A binder at this site faced two chemical tasks: covering the nonpolar side chains of a helix and a neighbouring loop, and satisfying the backbone groups, histidines and charges scattered among them. The target was a transposase IS200-like domain-containing protein from Bacteroidota. All structures and binding changes described here were computed, not measured.

Target sequence: MLSGNKLTIKKPQGSYYLTLTIVGWVDIFTRECYQKIIIETLQYYIKNKTLHVYSYCIMSNHIHLIVNVDMEFSLSDIIRDFKKYTSRKIVETIRTEPESRREWLLKHFETAAIIHSKTKNHKVWQDGNHAIELYNERFTWTKVQYIHQNPVRAGLVTSAEFWKYSSASNYQEMISVFPEIYRLTPPLTIVK

Starting minibinder: KINFDYKSFSKEDKISAIIMLVFDLAPDGAEGGSELYRAIFSFGEKRTEEELDDIIKFLISLL

Modelled complex:
């Protein structure tokens, strides 16, 4: 499928399922220090009331998000800023934390910047956000469940809630590393 | 637009470029990325630099 207008953020305040992918599908997120960069950056946007995160999953080389923004903000602008900030923090972390892949990772992201004719020294994220608009509660709920099952489908865990870096634990009302997730309720639930 | 001097790259860097260009054609990230990376790298090590240049040229034409 071509990545035309259907895979971009067309409504700045709309709810979207996003996929953000590391260039070359490099497994940067196998270390907790990199996973924490993602969570802490999302927590910053939630604290400043600019972003709502309904679901997330950090895979080894990509992340899935279900998000929207408050009326005065643009989701595409926030995601652009998120990618810019997290790129910088990931590169800094590669340089400063114990990392056996350090030289290779830095060269890899430098090569990616050269290939894509970027003016910056390193490119960490693939271009594009693979955005899918979430236009009703049922579709949204389906995608929430879908992203929670990614680690199970990948054979990383036997049950979704065992994956530490996803909102599956939040939706099971377990203690999680990211308590700020805004839990959606299942559609068609009758509340008494 | 992708435009870079791939002919001046080392063999290792040509292979890395091929892998990145292949993944640019993919719609999303996917599980097993590191394993696929290593498989393509192993394949590329068995190619000549001329063959790698031809592959890069072809991949750029698709993007």
């Amino acid at each position: 499928m071509l990545s035309g207008n259907k895979l971009t953020i067309k409504k700045p305040q709309g709810s979207y399922y996003l996929t953000l992918t590391i260039v070359g599908w490099v497994d940067i997120f196998t270390r907790e220090c990199y996973q924490k960069i993602i969570i802490e950056t999302l927590q910053y946007y939630i604290k400043n009331k600019t972003l709502h995160v309904y679901s997330y999953c950090i895979m080894s080389n990509h992340i899935h998000l279900i998000v929207n923004v408050d009326m005065e903000f643009s989701l595409s602008d926030i995601i652009r800023d998120f990618k810019k900030y997290t790129s910088r923090k990931i590169v800094e972390t590669i340089r400063t934390e114990p990392e056996s892949r350090r030289e290779w990772l830095l060269k890899h992201f430098e090569t990616a910047a050269i290939i894509h004719s970027k003016t910056k020294n390193h490119k960490v994220w693939q271009d594009g956000n693979h955005a899918i608009e979430l236009y009703n509660e049922r579709f949204t709920w389906t995608k929430v469940q879908y992203i929670h099952q990614n680690p199970v489908r990948a054979g990383l865990v036997t049950s979704a809630e065992f994956w530490k870096y996803s909102s599956a634990s939040n939706y099971q009302e377990m203690i999680s590393v990211f308590p700020e997730i805004y839990r959606l309720t299942p559609p068609l639930t009758i509340v008494k | 637009k992708i435009n870079f001097d791939y002919k001046s790259f080392s063999k290792e860097d040509k292979i890395s470029a091929i892998i990145m260009l292949v993944f640019d054609l993919a719609p999303d990230g996917a599980e097993g990325g590191s394993e696929l990376y290593r498989a393509i790298f192993s394949f590329g090590e068995k190619r000549t630099e001329e063959e790698l240049d031809d592959i890069i040229k072809f991949l750029i034409s698709l993007l």

Each mutant was made from, and compared with, the incumbent, the best design up to that point.

## Gly29Leu

Binder Gly29, in a loop, made a backbone hydrogen bond to target Thr21. Modelled with the target, the Gly29Leu mutant seemed a weaker binder and was dropped. It could not be placed reliably, so its contacts offered no explanation.

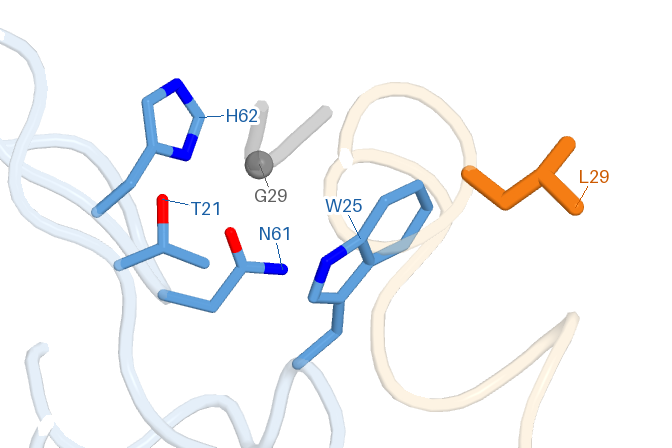
Gly29Leu laid onto the starting pose, with the old side chain gray, the new one orange, and target Thr21, Trp25, Asn61 and His62 blue. Each close-up shows one of several predicted models, with close polar atoms joined by dashes; only those that persist from model to model count as bonds in the text.

## Ser10Asp

Binder loop residue Ser10 had no lasting contact with the target. Predicted affinity went down with Ser10Asp, and serine stayed. The mutant's pose was uncertain, as was the cause.

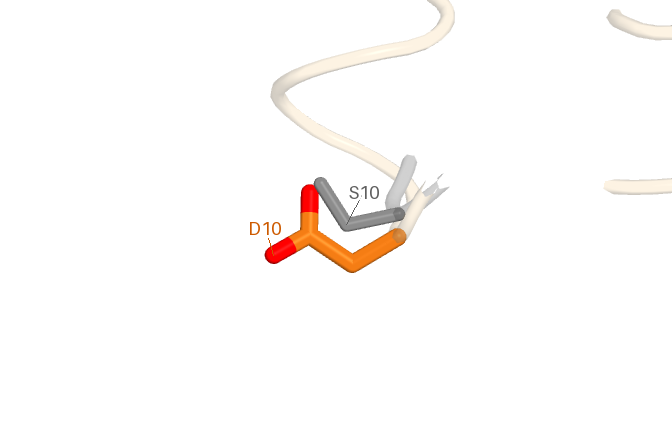
Ser10Asp, with no target residue near enough to draw.

## Phe23Gln

In binder helix 1, Phe23 lay against target Gly24 and Trp25 and made a backbone hydrogen bond to Gln126. Phe23Gln greatly increased computed affinity and became the incumbent.

Glutamine kept those contacts, added packing against target Val23 and Gln126, and hydrogen-bonded to Gln126 and the backbone of Ile22 and Gly24. Its amide probably satisfied polar groups that a phenyl ring could only cover. The pose also shifted, bringing binder Phe9 against target Thr111 and Ile115 while breaking a bond to target Ser117.

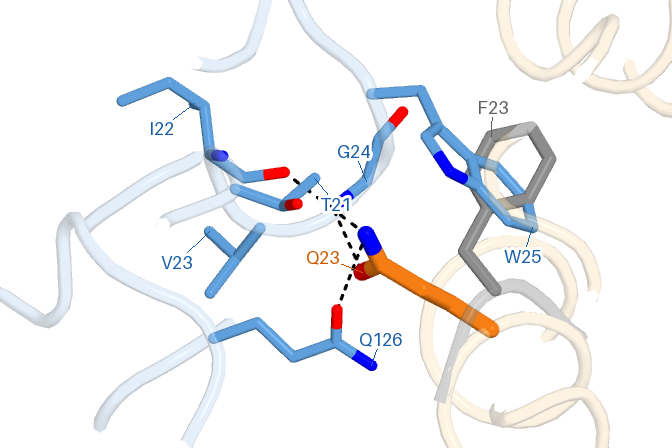
Phe23Gln beside target Ile22, Val23, Gly24, Trp25 and Gln126.

## Ile19Phe

Binder Ile19, in helix 1, rested on target Gly24. Ile19Phe was expected to hold the target far more weakly and was rejected. No dependable pose emerged, though the ring may have been too bulky so near the target backbone.

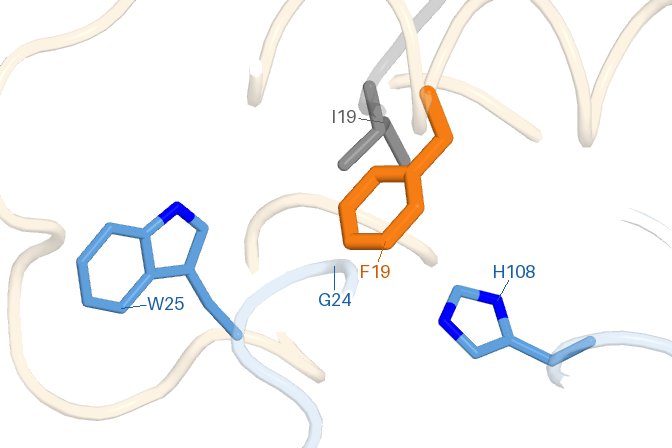
Ile19Phe with target Gly24, Trp25 and His108.

## Gln23Asn

Binder Gln23 hydrogen-bonded to target Ile22, Gly24 and Gln126. According to the prediction, Gln23Asn bound far worse than the incumbent, so glutamine remained. Of those bonds, only the one to Gly24 survived, and binder Phe9 lost target Ile114 and Ile115. One methylene shorter, asparagine apparently could not reach all the partners.

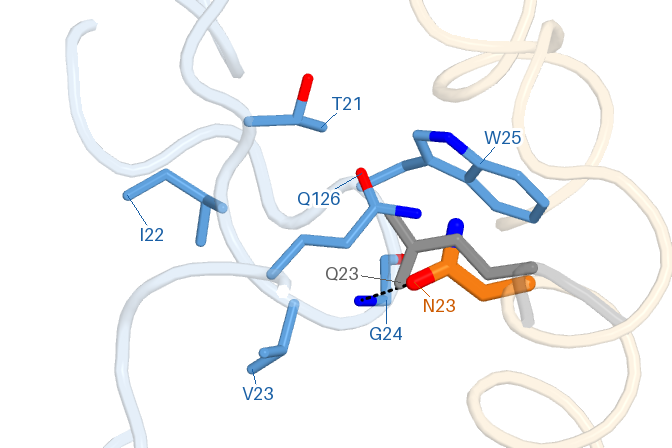
Gln23Asn with target Ile22, Gly24, Trp25 and Gln126.

## Val22Trp

Binder Val22, in helix 1, sat against target Trp25. With Val22Trp applied, predicted binding persisted about unchanged, and valine was retained. The indole only grazed Trp25, suggesting that its extra surface went unused.

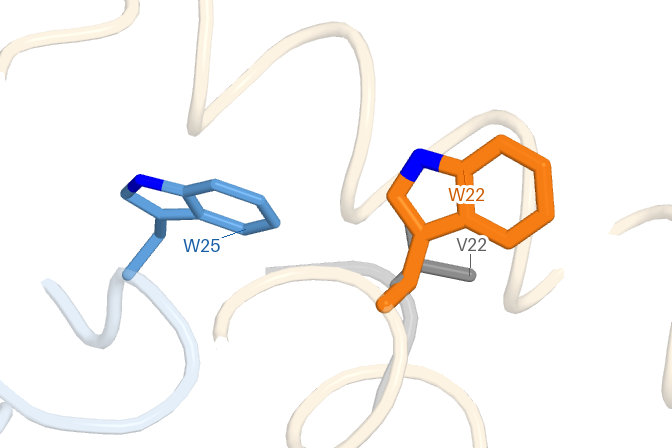
Val22Trp next to target Trp25.

## Ser34Phe

In binder helix 2, Ser34 hydrogen-bonded to target Asp27 and Asn61. The modelled Ser34Phe mutant appeared a much weaker binder and was discarded. Phenylalanine merely brushed Asp27, and losing both bonds at this polar patch was the likely cost.

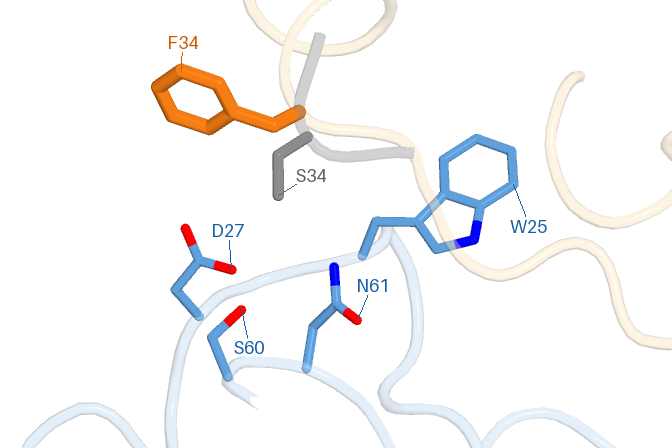
Ser34Phe among target Trp25, Asp27, Ser60 and Asn61.

## Gln23Trp

Gln23Trp replaced the binder amide that linked target Ile22, Gly24 and Gln126. Computed affinity fell steeply, and the incumbent stood. There was no trustworthy pose, but a rigid indole presumably could not reproduce glutamine's hydrogen bonds.

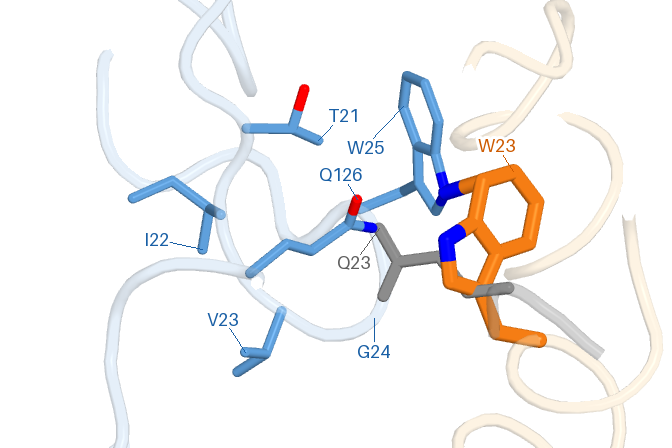
Gln23Trp with target Ile22, Gly24, Trp25 and Gln126.

## Tyr37Arg

Binder Tyr37, in helix 2, leaned on target Trp104. Tyr37Arg increased predicted affinity relative to the incumbent and was carried forward.

Arginine instead lay along target Trp25 and Val26, hydrogen-bonded to the Trp25 backbone and formed a salt bridge with Asp27. Binder Arg38 also gained a bridge to Asp27. A long, positive side chain seemed to suit a loop offering both nonpolar surface and a carboxylate.

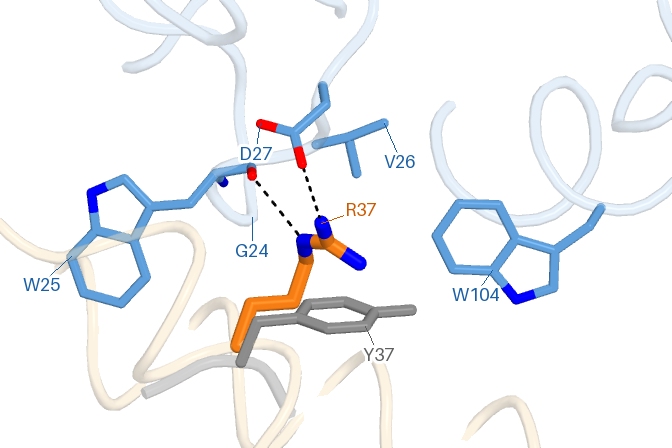
Tyr37Arg with target Trp25, Val26, Asp27 and Trp104.

## Glu12Asp

Binder Glu12, in helix 1, hydrogen-bonded to target Trp104. Glu12Asp was expected to hold the target about equally tightly and was not adopted. The shorter acid made no stable contact, implying that the bond had contributed little.

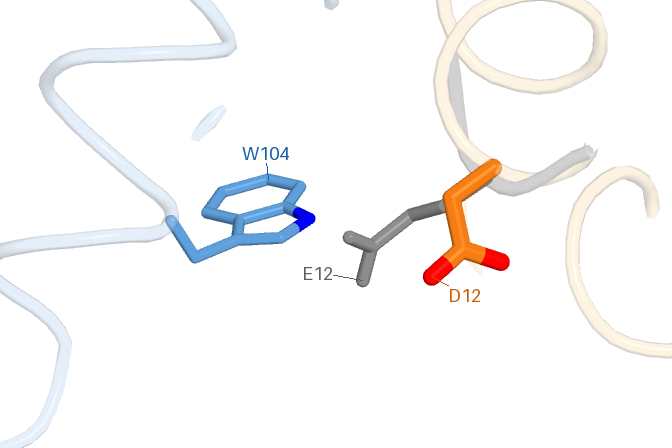
Glu12Asp near target Trp104.

## Arg38Lys

Binder Arg38, in helix 2, formed a salt bridge with target Asp27. By the prediction, Arg38Lys bound much like the incumbent, which was kept. Lysine scarcely reached Asp27, but binder Arg37 may have been partner enough for that charge.

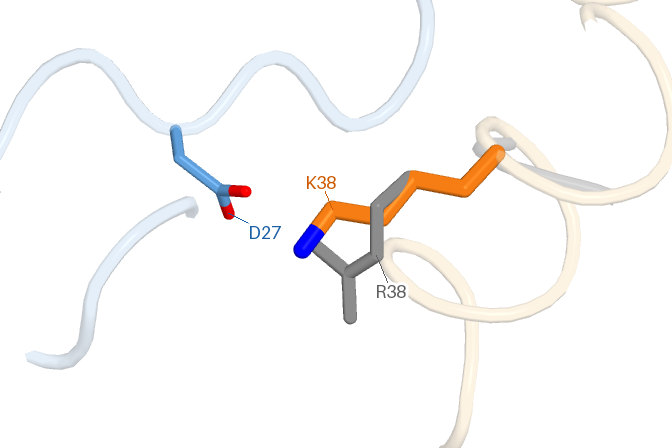
Arg38Lys near target Asp27.

## Ala26Gln

Binder loop residue Ala26 touched target Trp25. Ala26Gln left modelled binding essentially unchanged and was set aside. Glutamine only skimmed target Leu2 and Trp25, apparently gaining nothing from its length.

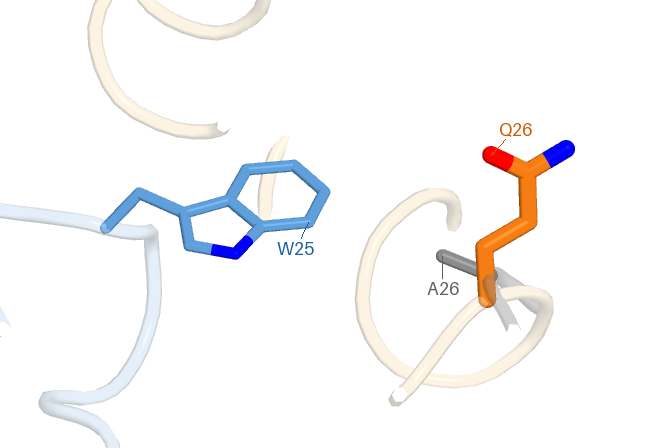
Ala26Gln beside target Trp25.

## Phe41Trp

Binder Phe41, in helix 2, had no consistent target contact. In the modelled complex, Phe41Trp seemed no different as a binder and was not kept. Tryptophan reached target Trp104, but that contact was perhaps too peripheral to matter.

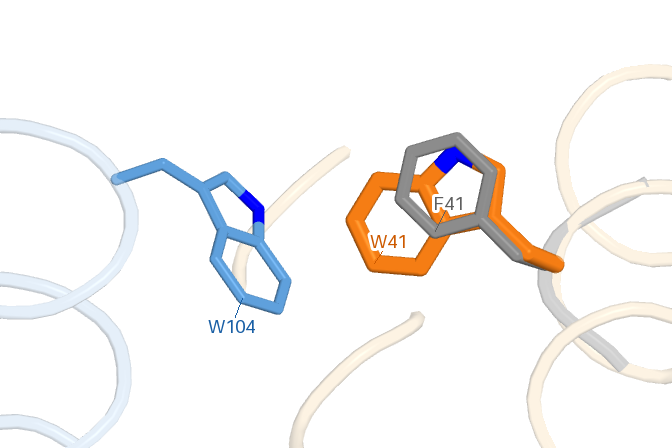
Phe41Trp with target Trp104.

## Gly29Leu in a later background

In the incumbent, binder Gly29 now just grazed target His130. Predicted affinity went up with Gly29Leu, and this mutant became the incumbent.

Leucine packed against target Trp25 and made a backbone hydrogen bond to it. Binder Ile19 gained contact with Trp25 as binder Ala26 lost it, while binder Asp28 and Ala30 engaged target His130 and His62, respectively. The same substitution had fared worse in the starting design, so its benefit probably depended on the setting created by Phe23Gln, Tyr37Arg or both.

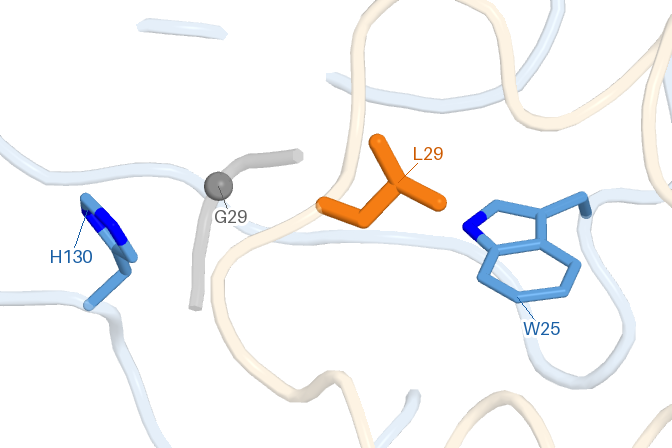
Gly29Leu with target Trp25 and His130.

## Asp13Ser

Binder Asp13, in helix 1, made a salt bridge with target Lys107. With Asp13Ser, computed affinity roughly matched the incumbent's, and aspartate stayed. Serine hydrogen-bonded to target Thr111 instead. Elsewhere, bonds formed to target His108 and His130 while others to Trp104 and Gln126 broke, plausibly an even trade.

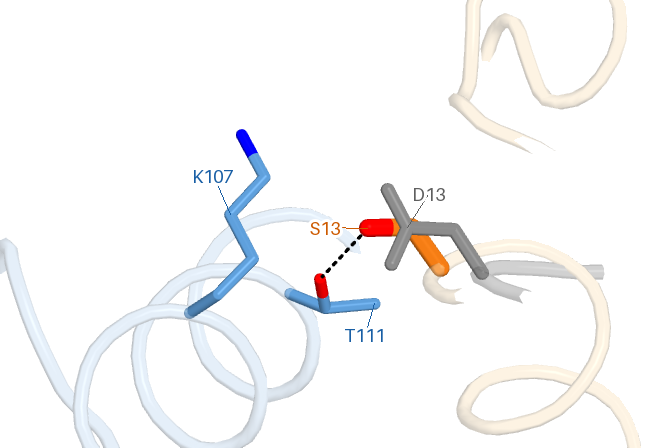
Asp13Ser with target Lys107 and Thr111.

## Ile19Val

Binder Ile19 now contacted both Gly24 and Trp25 of the target. Ile19Val was predicted to hold the target about as tightly and was not taken up. Valine preserved both contacts, so a smaller branched side chain appeared sufficient.

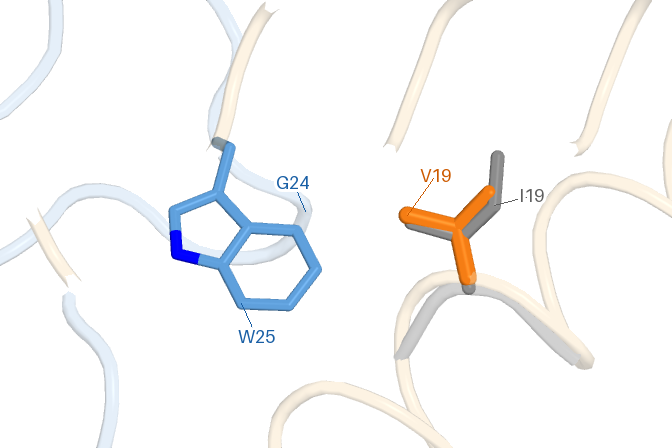
Ile19Val beside target Gly24 and Trp25.

## Met20Ile

Binder Met20, in helix 1, nestled among target Val23, His108, Thr111 and Ala112. According to the prediction, Met20Ile bound better than the incumbent and replaced it.

Isoleucine retained those neighbours and added target Ile115, possibly because its branched shape fitted the patch more closely. Binder Ser16 also gained a hydrogen bond to target His108, although binder Phe9 left target Ile114 and binder Glu12 lost its bond to target Trp104.

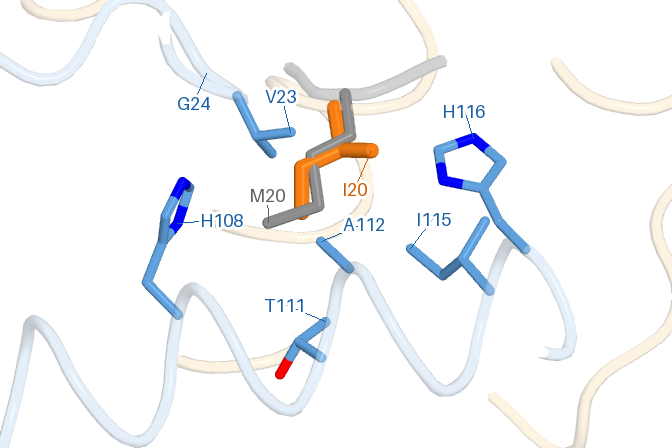
Met20Ile among target Val23, His108, Thr111, Ala112 and Ile115.

## The resulting design

The best design carried Met20Ile, Phe23Gln, Gly29Leu and Tyr37Arg. It was predicted to bind far better than the start, with a confidently modelled interface.

Final sequence: KINFDYKSFSKEDKISAIIILVQDLAPDLAEGGSELRRAIFSFGEKRTEEELDDIIKFLISLL

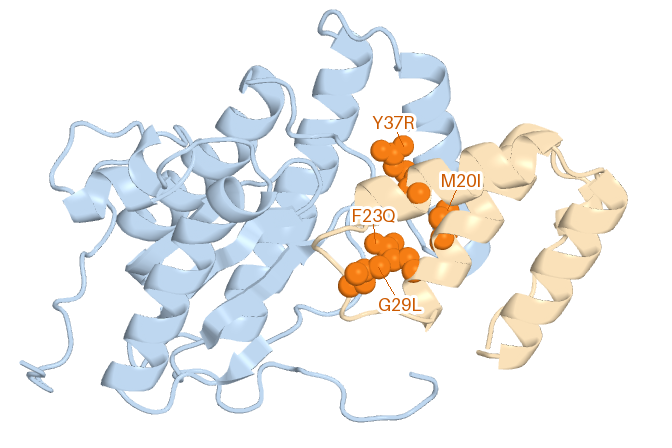
The final complex, with the target pale blue, the binder pale orange and the substituted side chains as orange spheres.

## What the predictions favored

Above all, the predictions favored a binder that engaged the target loop from Ile22 to Asp27. Binder position 23 called for glutamine, long enough to bond to both the loop backbone and target Gln126. Around target Asp27, the preferred binder residues were a small hydrogen-bonding serine at 34 and arginine at 37. Aliphatic binder residues at 19, 22, 29 and 36 surrounded target Trp25, though Leu29 helped only once Gln23 and Arg37 were present. Isoleucine at binder position 20 spanned the target's loop and helix.

The substitutions tried at binder positions 12, 13, 22, 26, 38 and 41 made little predicted difference. The choices to avoid were bulky aromatics at 19, 23 and 34, a shorter amide at 23 and, at least in the starting design, aspartate at 10.